# Designing a minibinder against SAV_2156

Our target is SAV_2156, a putative serine protease inhibitor from Streptomyces avermitilis. The site is a face of beta strands and their adjoining loops, where aromatic and aliphatic side chains lie among histidines and charged groups.

Here is the target: AAHRVTPGNWLYVTVTTGDARSSHISRLLTCDPPHGHAHAARACEELAAADGDITRIPPKRTFCPMIYAPVTADAHGEWNGRHVEYRHAFGNACGLEGETGAVFALSEQASDGPTPGLRS

And here is the starting binder, a helical protein of 64 residues: SYEEFREEVEINIAGLQEVRPYYSPETFMRIVRVILKDLEEQGPKMVTPEEAEELLNKFKSAFL

A model of the two together, with the target as the first chain:
């Protein structure tokens, strides 16, 4: 029988916004191969450097306007056989991007969610 | 909105189908269940319960 050894490196990532309209965007992110959103390759690199722990991704000191447009980032999955769970609420999408890099960059086109470059 | 949740459901169906050959059946079903649980939790926040059940059943029939 054929043996398939899959690393189990996958995250189901979700961004929920609460501005003038609720929105919920979720994507399955895989890393062998990278798949799931336009920045999957970058997200996989950042996750690999952090050993799958989103809280270990080095935050960027992005200067963001102080506008309150809350977003919640959520991830569930497996990384090298470990269960991964992550959930954090941000004042805006700029803060989310600054703290988590490409992992939650699910919406590159016009989005109903927060305006990029804004944060509280 | 209904269109946003419907699109999320449909994108996840297509994405799962694309990655399915790279995972064992056991791992694939774990991924399916994680996504289903999240959609079940988030759907009622975005759409009516009837709309959520409709779209969740579409997801379920694709894999279950």
């Amino acid at each position: 029988a054929a043996h398939r050894v899959t690393p189990g490196n996958w995250l189901y990532v979700t961004v929920t916004t609460g501005d003038a309209r609720s929105s919920h965007i979720s994507r399955l992110l895989t890393c062998d191969p990278p798949h799931g959103h336009a920045h999957a390759a970058r997200a996989c690199e950042e996750l690999a450097a952090a050993d799958g722990d989103i809280t270990r991704i080095p935050p960027k000191r992005t200067f963001c306007p102080m506008i309150y447009a809350p977003v919640t980032a959520d991830a569930h999955g497996e990384w090298n056989g470990r269960h991964v769970e992550y959930r954090h609420a941000f004042g805006n999408a700029c803060g989310l991007e600054g703290e988590t890099g490409a992992v939650f960059a699910l919406s590159e086109q016009a989005s109903d969610g927060p305006t990029p470059g804004l944060r509280s | 909105s209904y269109e946003e949740f419907r699109e999320e459901v449909e994108i996840n169906i297509a994405g799962l189908q694309e990655v399915r050959p790279y995972y064992s059946p056991e791992t694939f079903m774990r991924i399916v269940r994680v996504i289903l649980k999240d959609l079940e939790e988030q759907g009622p926040k975005m759409v009516t319960p009837e709309e959520a059940e409709e779209l969740l059943n579409k997801f379920k029939s694709a894999f279950l």

Along the binder's first helix, E8 pairs with target R27, E18 meets target H35, and Y22 rests on target P33. Y23 sits in the following loop, and the second helix lies across target W10, Y12, H24 and L28.

Every structure and outcome here is computed rather than measured, so treat each as an educated guess. At each step we mutate the best binder so far, the incumbent, and compare the two.

## Step 1: L16Y and E18N

If L16Y and E18N go ahead, the incumbent is predicted to be matched, so it stays. Tyrosine only grazes target L28, as leucine does. Asparagine keeps the hydrogen bond to target H35, which suggests that this contact needs no negative charge.

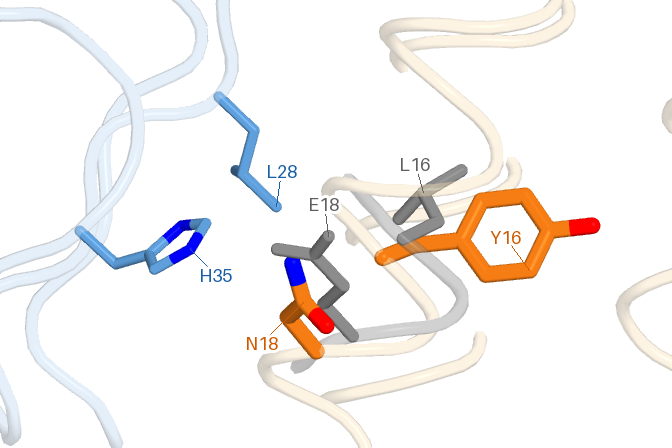
E18N and L16Y beside target L28 and H35, with old side chains gray, new ones orange and target residues blue. Only one of the repeated predictions is pictured each time, with dashes for its possible hydrogen bonds; the text counts only contacts that most of the models share.

## Step 2: I31F

For the I31F variant, predicted binding strength holds steady, and we keep the incumbent. On the second helix, the ring retains target W10 and L28 and reaches target T30. But the pose shifts and binder V19 loses that same threonine, so gain and loss may cancel.

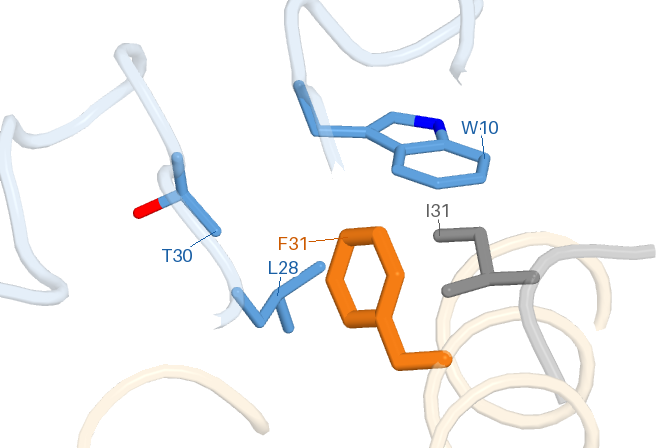
I31F with target W10, L28 and T30.

## Step 3: G15S

One would expect the G15S variant to bind more tightly, and it becomes the incumbent. The contacts don't explain this, since both residues merely brush target H35. Replacing a flexible glycine may steady the first helix.

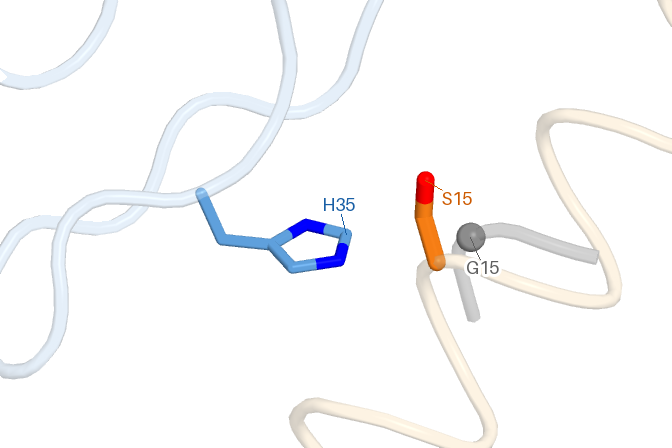
G15S with target H35.

## Step 4: Y22F, T27F and D38M

Adding Y22F, T27F and D38M should make binding no different, and we leave them behind. F22 still rests on target P33, while F27 makes fuller contact with target G8, W10 and E78. Methionine gives up aspartate's hydrogen bonds to target Y12, H24 and S26, lying against target Y12 and H76 instead. New packing may offset lost polar contacts.

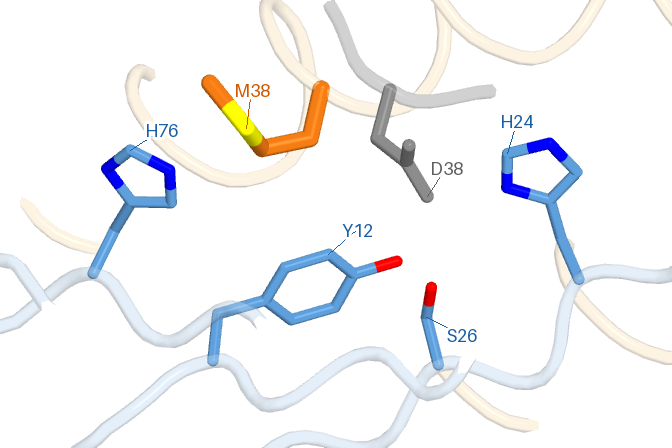
D38M with target Y12, H24, S26 and H76.

## Step 5: E18L and I31M

With E18L and I31M, the incumbent is predicted to be slightly outperformed, so both carry forward. The partners are unchanged: target H35 for position 18, and target W10 and L28 for position 31. Flexible methionine may fit that hydrophobic patch a little better, though this step cannot separate the mutations.

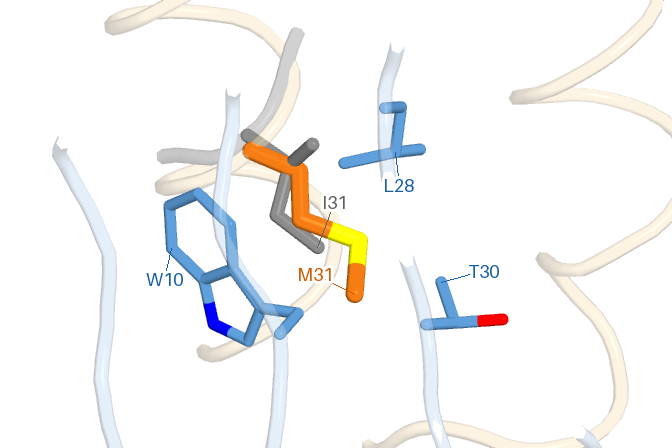
I31M with target W10, L28 and T30.

## Step 6: E4A and S15A

For the variant with E4A and S15A, modelled affinity persists, and the incumbent stays. Position 4 has no lasting target contact either way. Serine 15 now has a hydrogen bond to target H35, and alanine removes it, so that bond seems to be worth little.

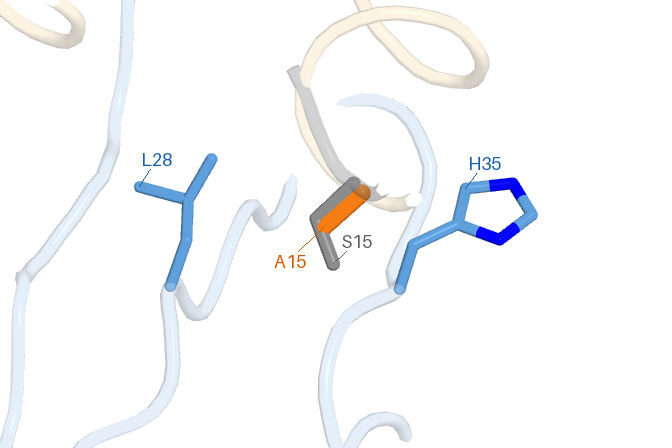
S15A with target L28 and H35.

## Step 7: R30F, M31F and V34W

One would expect R30F, M31F and V34W together to bind far more weakly, and we discard them. In the incumbent, R30 forms a salt bridge with target E78, while M31 and V34 cover target W10, Y12 and L28. The variant cannot be placed reliably. Crowding by three aromatic rings and loss of the charge pair are plausible causes, since F31 alone is tolerated in step 2.

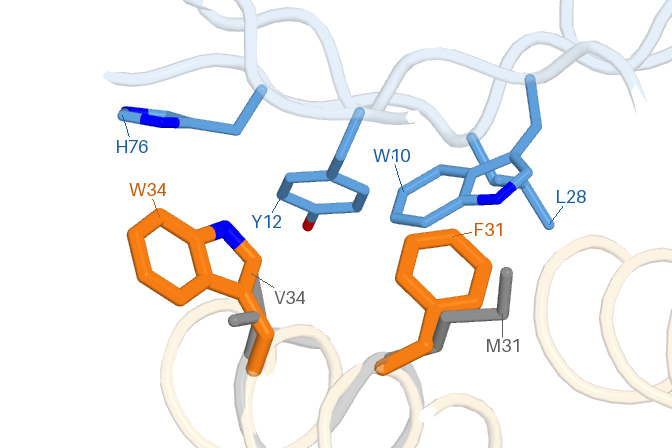
M31F and V34W with target W10, Y12, L28 and H76, the old binder overlaid on the new pose.

## Step 8: E7R, N12L and L18E

Adding E7R, N12L and L18E should make binding tighter, giving a new incumbent. Where asparagine hardly reaches the target, binder L12 settles against target Y12 and R27. E18 hydrogen bonds to target H35, and position 7 remains without a steady partner. Leucine suits an aromatic ring and the aliphatic stem of arginine, but the credit belongs to the set.

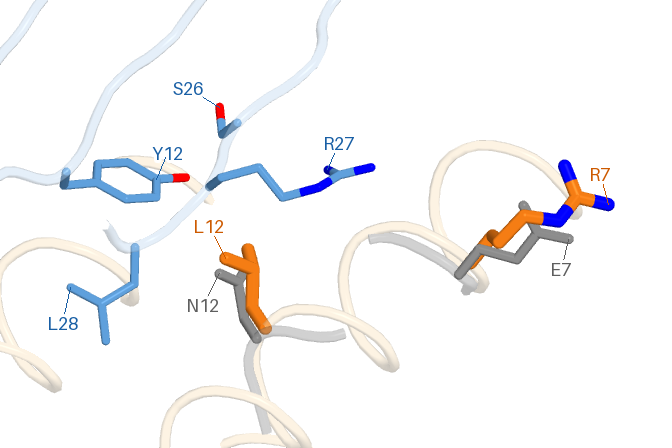
N12L and E7R with target Y12, S26, R27 and L28.

## Step 9: E18L, D38L and K45W

If E18L, D38L and K45W go ahead, the incumbent is expected to remain the better binder. The leucines keep packing but lose hydrogen bonds to target H35 and Y12, and binder V34 also leaves that tyrosine. Tryptophan engages target R21, which lysine only skims, but apparently this cannot cover the losses.

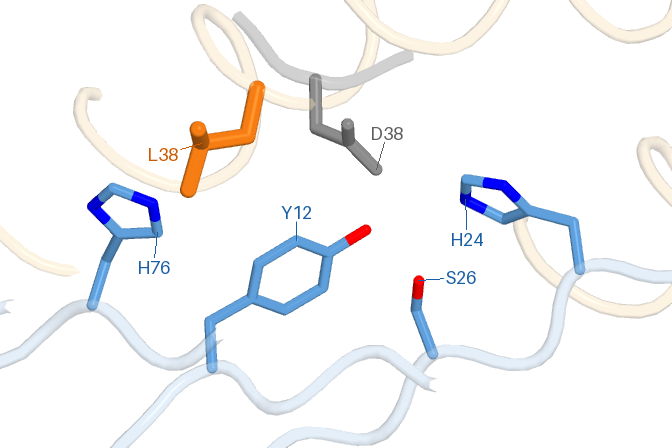
D38L with target Y12, H24, S26 and H76.

## Step 10: S15L and Y22E

For the variant with S15L and Y22E, predicted binding weakens, so neither is kept. L15 finds no stable partner, and E22 leaves target P33 for the edge of target D32. The binder shifts, breaking its E8 salt bridge to target R27. Trading a ring against proline for an acid near another acid may be costly, as may leucine's bulk.

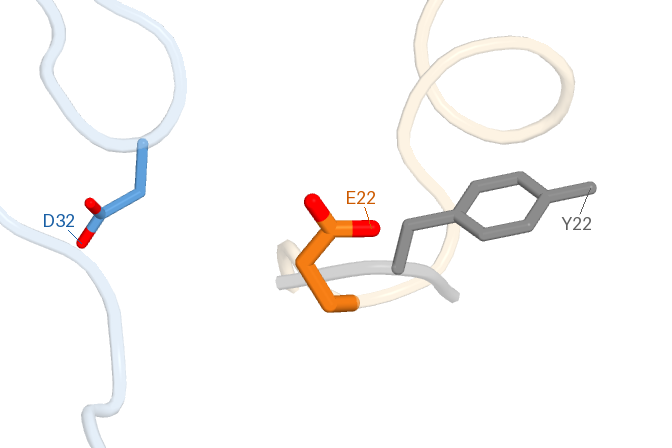
Y22E with target D32, the old binder overlaid on the new pose.

## Step 11: I11A, Y22E and L39F

One would expect the variant with I11A, Y22E and L39F to bind far more weakly, and we drop it. Alanine loses isoleucine's contact with target R27, E22 again abandons target P33, and F39 scarcely reaches target Y12. The pose moves, and binder E8 loses target S26 and R27. Weakening two separate footholds probably unseats the first helix.

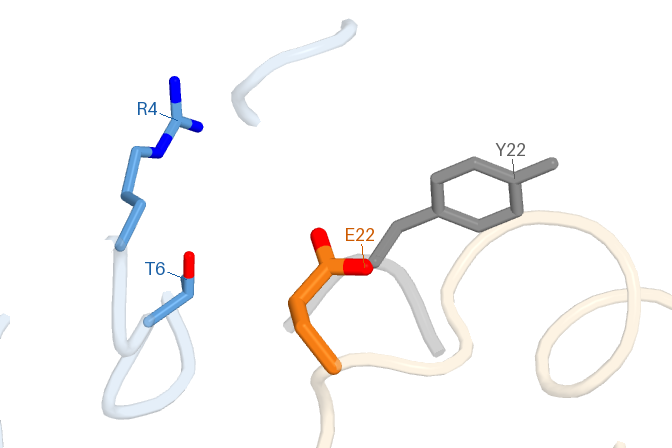
Y22E with target R4 and T6, the old binder overlaid on the new pose.

## Step 12: E18F and Y23R

Adding E18F and Y23R should tighten binding, and both join the incumbent. Phenylalanine gives up a hydrogen bond but spans target P33 and H35, two rings that suit an aromatic face. In the loop, arginine keeps tyrosine's hydrogen bonds to the backbone of target C31 and D32 and adds target N9, while losing packing against target T30 and D32. Either mutation could be helping.

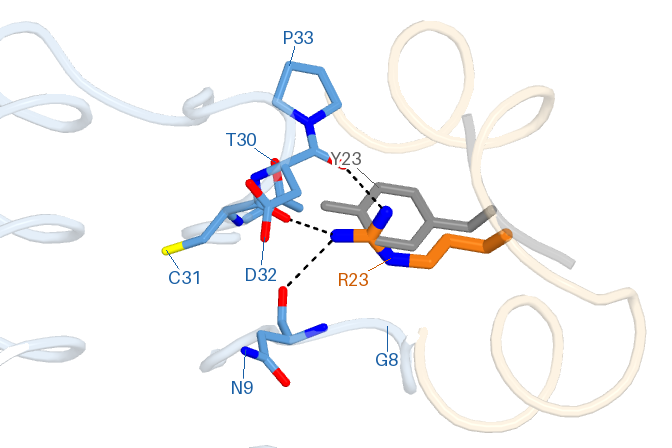
Y23R with target G8, N9, T30, C31, D32 and P33.

## Step 13: F18E and Q42E

If we make F18E and Q42E, the incumbent is predicted to bind better, and it stays. E18 keeps target H35 but loses target P33. On the second helix, E42 lies against target H24 just as glutamine does. The cost may come from lost aromatic surface, added negative charge, or both.

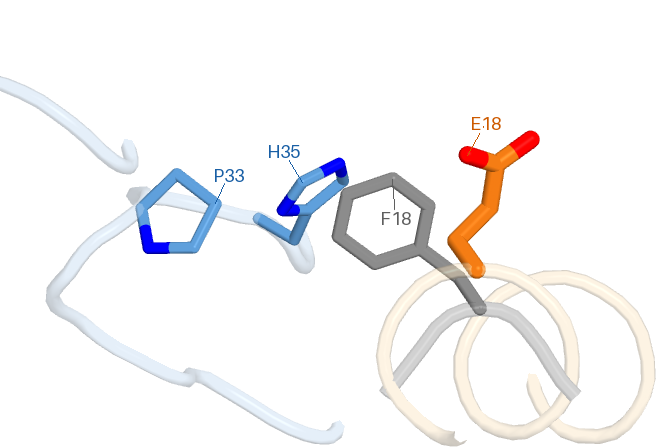
F18E with target P33 and H35.

## Step 14: L16M and K45R

For the variant with L16M and K45R, computed binding strength is about the same, and neither carries forward. Methionine takes over leucine's contact with target L28, suggesting that either hydrophobic chain serves. Arginine loses lysine's faint contact with target R21.

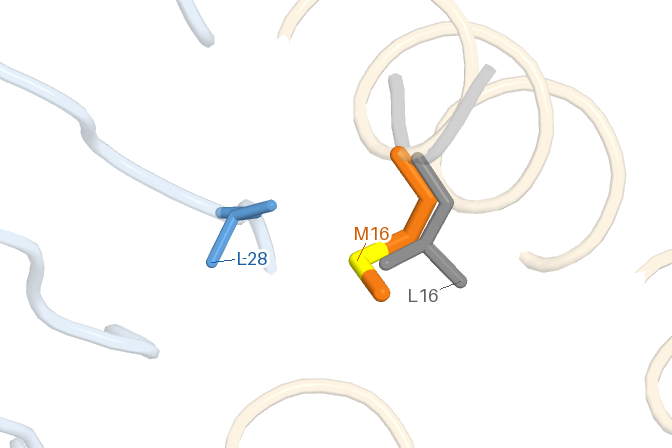
L16M with target L28.

## Step 15: S15A, R23F and E54R

One would expect S15A, R23F and E54R to give tighter binding, and this variant takes over. Phenylalanine keeps target G8 and exchanges arginine's hydrogen bonds to the target backbone for packing against target T30, so those bonds appear dispensable. Alanine touches target L28 less than serine does, but may favor the helix. Position 54, on the third helix, has no steady contact. No single mutation can claim the gain.

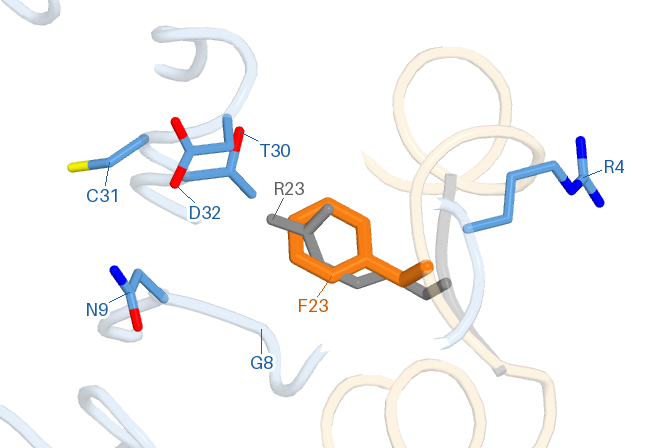
R23F with target R4, G8, N9, T30, C31 and D32.

## Step 16: F18E and M31I

Adding F18E and M31I should weaken binding, so we keep the incumbent. Glutamate gains a hydrogen bond to target H35, and isoleucine still meets target W10 and L28. Nearby, however, binder R30 loses packing against target E78, and binder I35 loses target L28. A looser second helix may compound the loss of the ring.

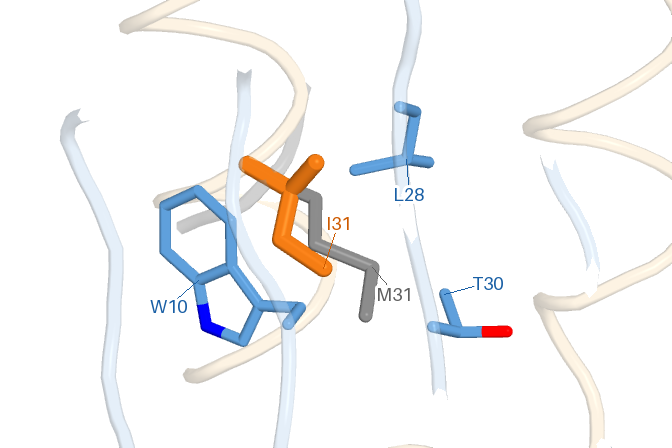
M31I with target W10, L28 and T30.

## Step 17: E8S and D38H

If E8S and D38H go ahead, the incumbent is predicted to remain the better binder by far. The short serine loses both the salt bridge to target R27 and the hydrogen bond to the backbone of target S26. Histidine touches target Y12 and T14 and still bonds to target S26, but lacks aspartate's hydrogen bonds to target Y12 and H24. At least one of these acids is probably an anchor.

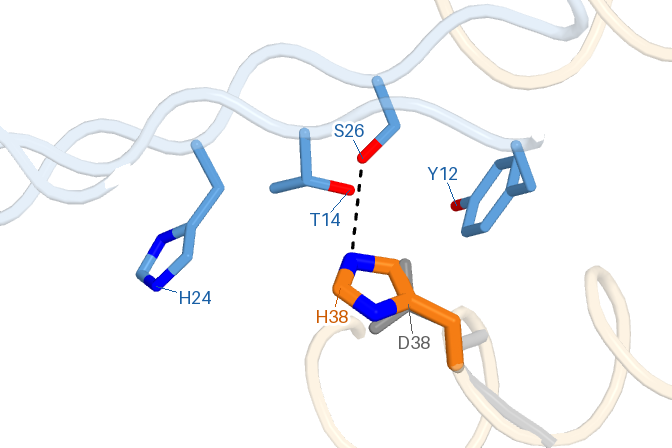
D38H with target Y12, T14, H24 and S26.

## Step 18: F18E, Q42E and E50A

For the variant with F18E, Q42E and E50A, predicted affinity falls, and we set it aside. Positions 18 and 42 still meet target H35 and H24, though binder E8 loses its bond to the backbone of target S26. Position 50 has no regular partner, and removing its charge does not rescue the pair from step 13.

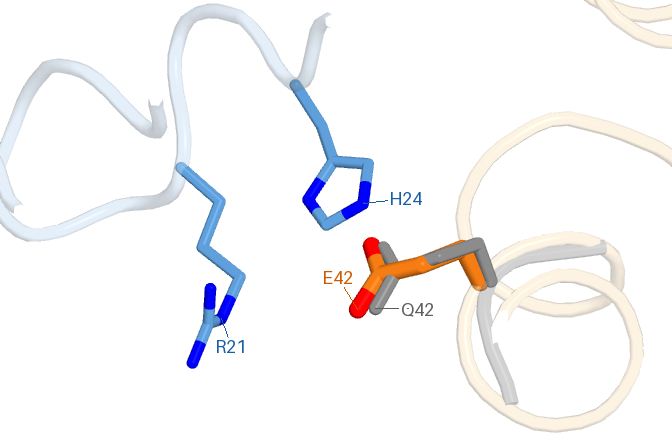
Q42E with target R21 and H24.

## Step 19: F18E, L39F and Q42E

One would expect the variant with F18E, L39F and Q42E to bind more weakly, and the incumbent holds. E18 adds a hydrogen bond to target H35, E42 stays on target H24, and F39 gains only a glancing contact with target Y12. Binder R7 also comes near a like charge. Lost aromatic packing is again a plausible contributor.

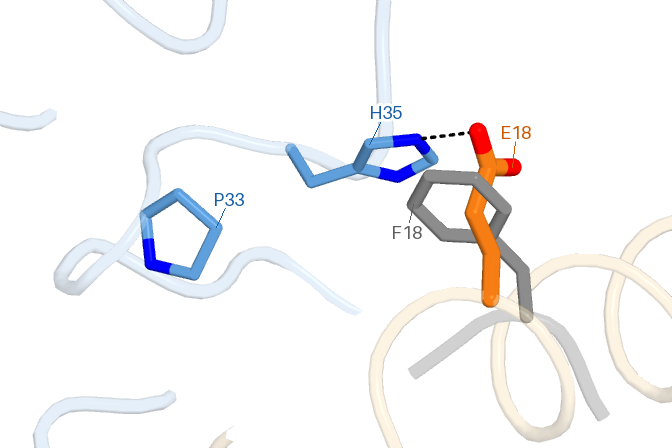
F18E with target P33 and H35.

## What this target wants

The best design comes from step 15 and is predicted, with a confident interface, to bind far better than the start. It carries E7R, N12L, G15A, E18F, Y23F, I31M and E54R.

Here is its sequence: SYEEFRREVEILIAALQFVRPYFSPETFMRMVRVILKDLEEQGPKMVTPEEAERLLNKFKSAFL

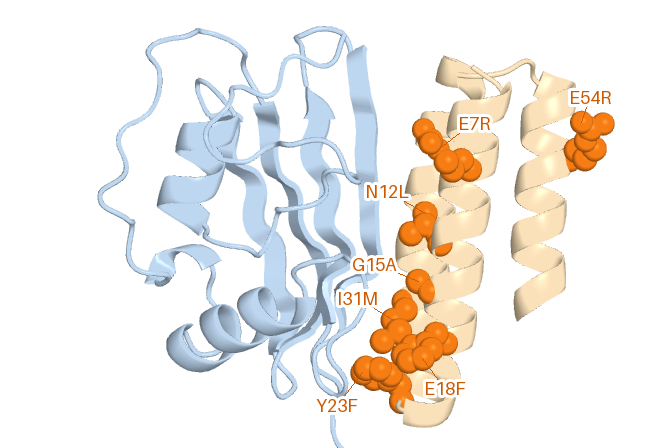
The final complex, with the target pale blue, the binder pale orange and side chains that differ from the start as orange spheres.

The predictions favor moderately sized hydrophobic side chains at binder positions 12, 16, 31, 34 and 35, covering target W10, Y12 and L28. Around them sit polar partners: binder E8 for target S26 and R27, binder D38 for target Y12, H24 and S26, and binder R30 for target E78. Binder I11 adds packing against target R27, and a neutral Q42 meets target H24.

Toward the target's loops, they favor rings: binder F18 against target H35, Y22 against target P33, and F23 against target G8 and T30, although arginine also serves at 23. Position 15 does well with alanine or serine.

The warnings all come from combined mutations, so individual blame is uncertain. The predictions disfavor replacing the rings at 18 or 22 with glutamate, loading positions 30, 31 and 34 with aromatics together, and giving up the pair of acids at 8 and 38.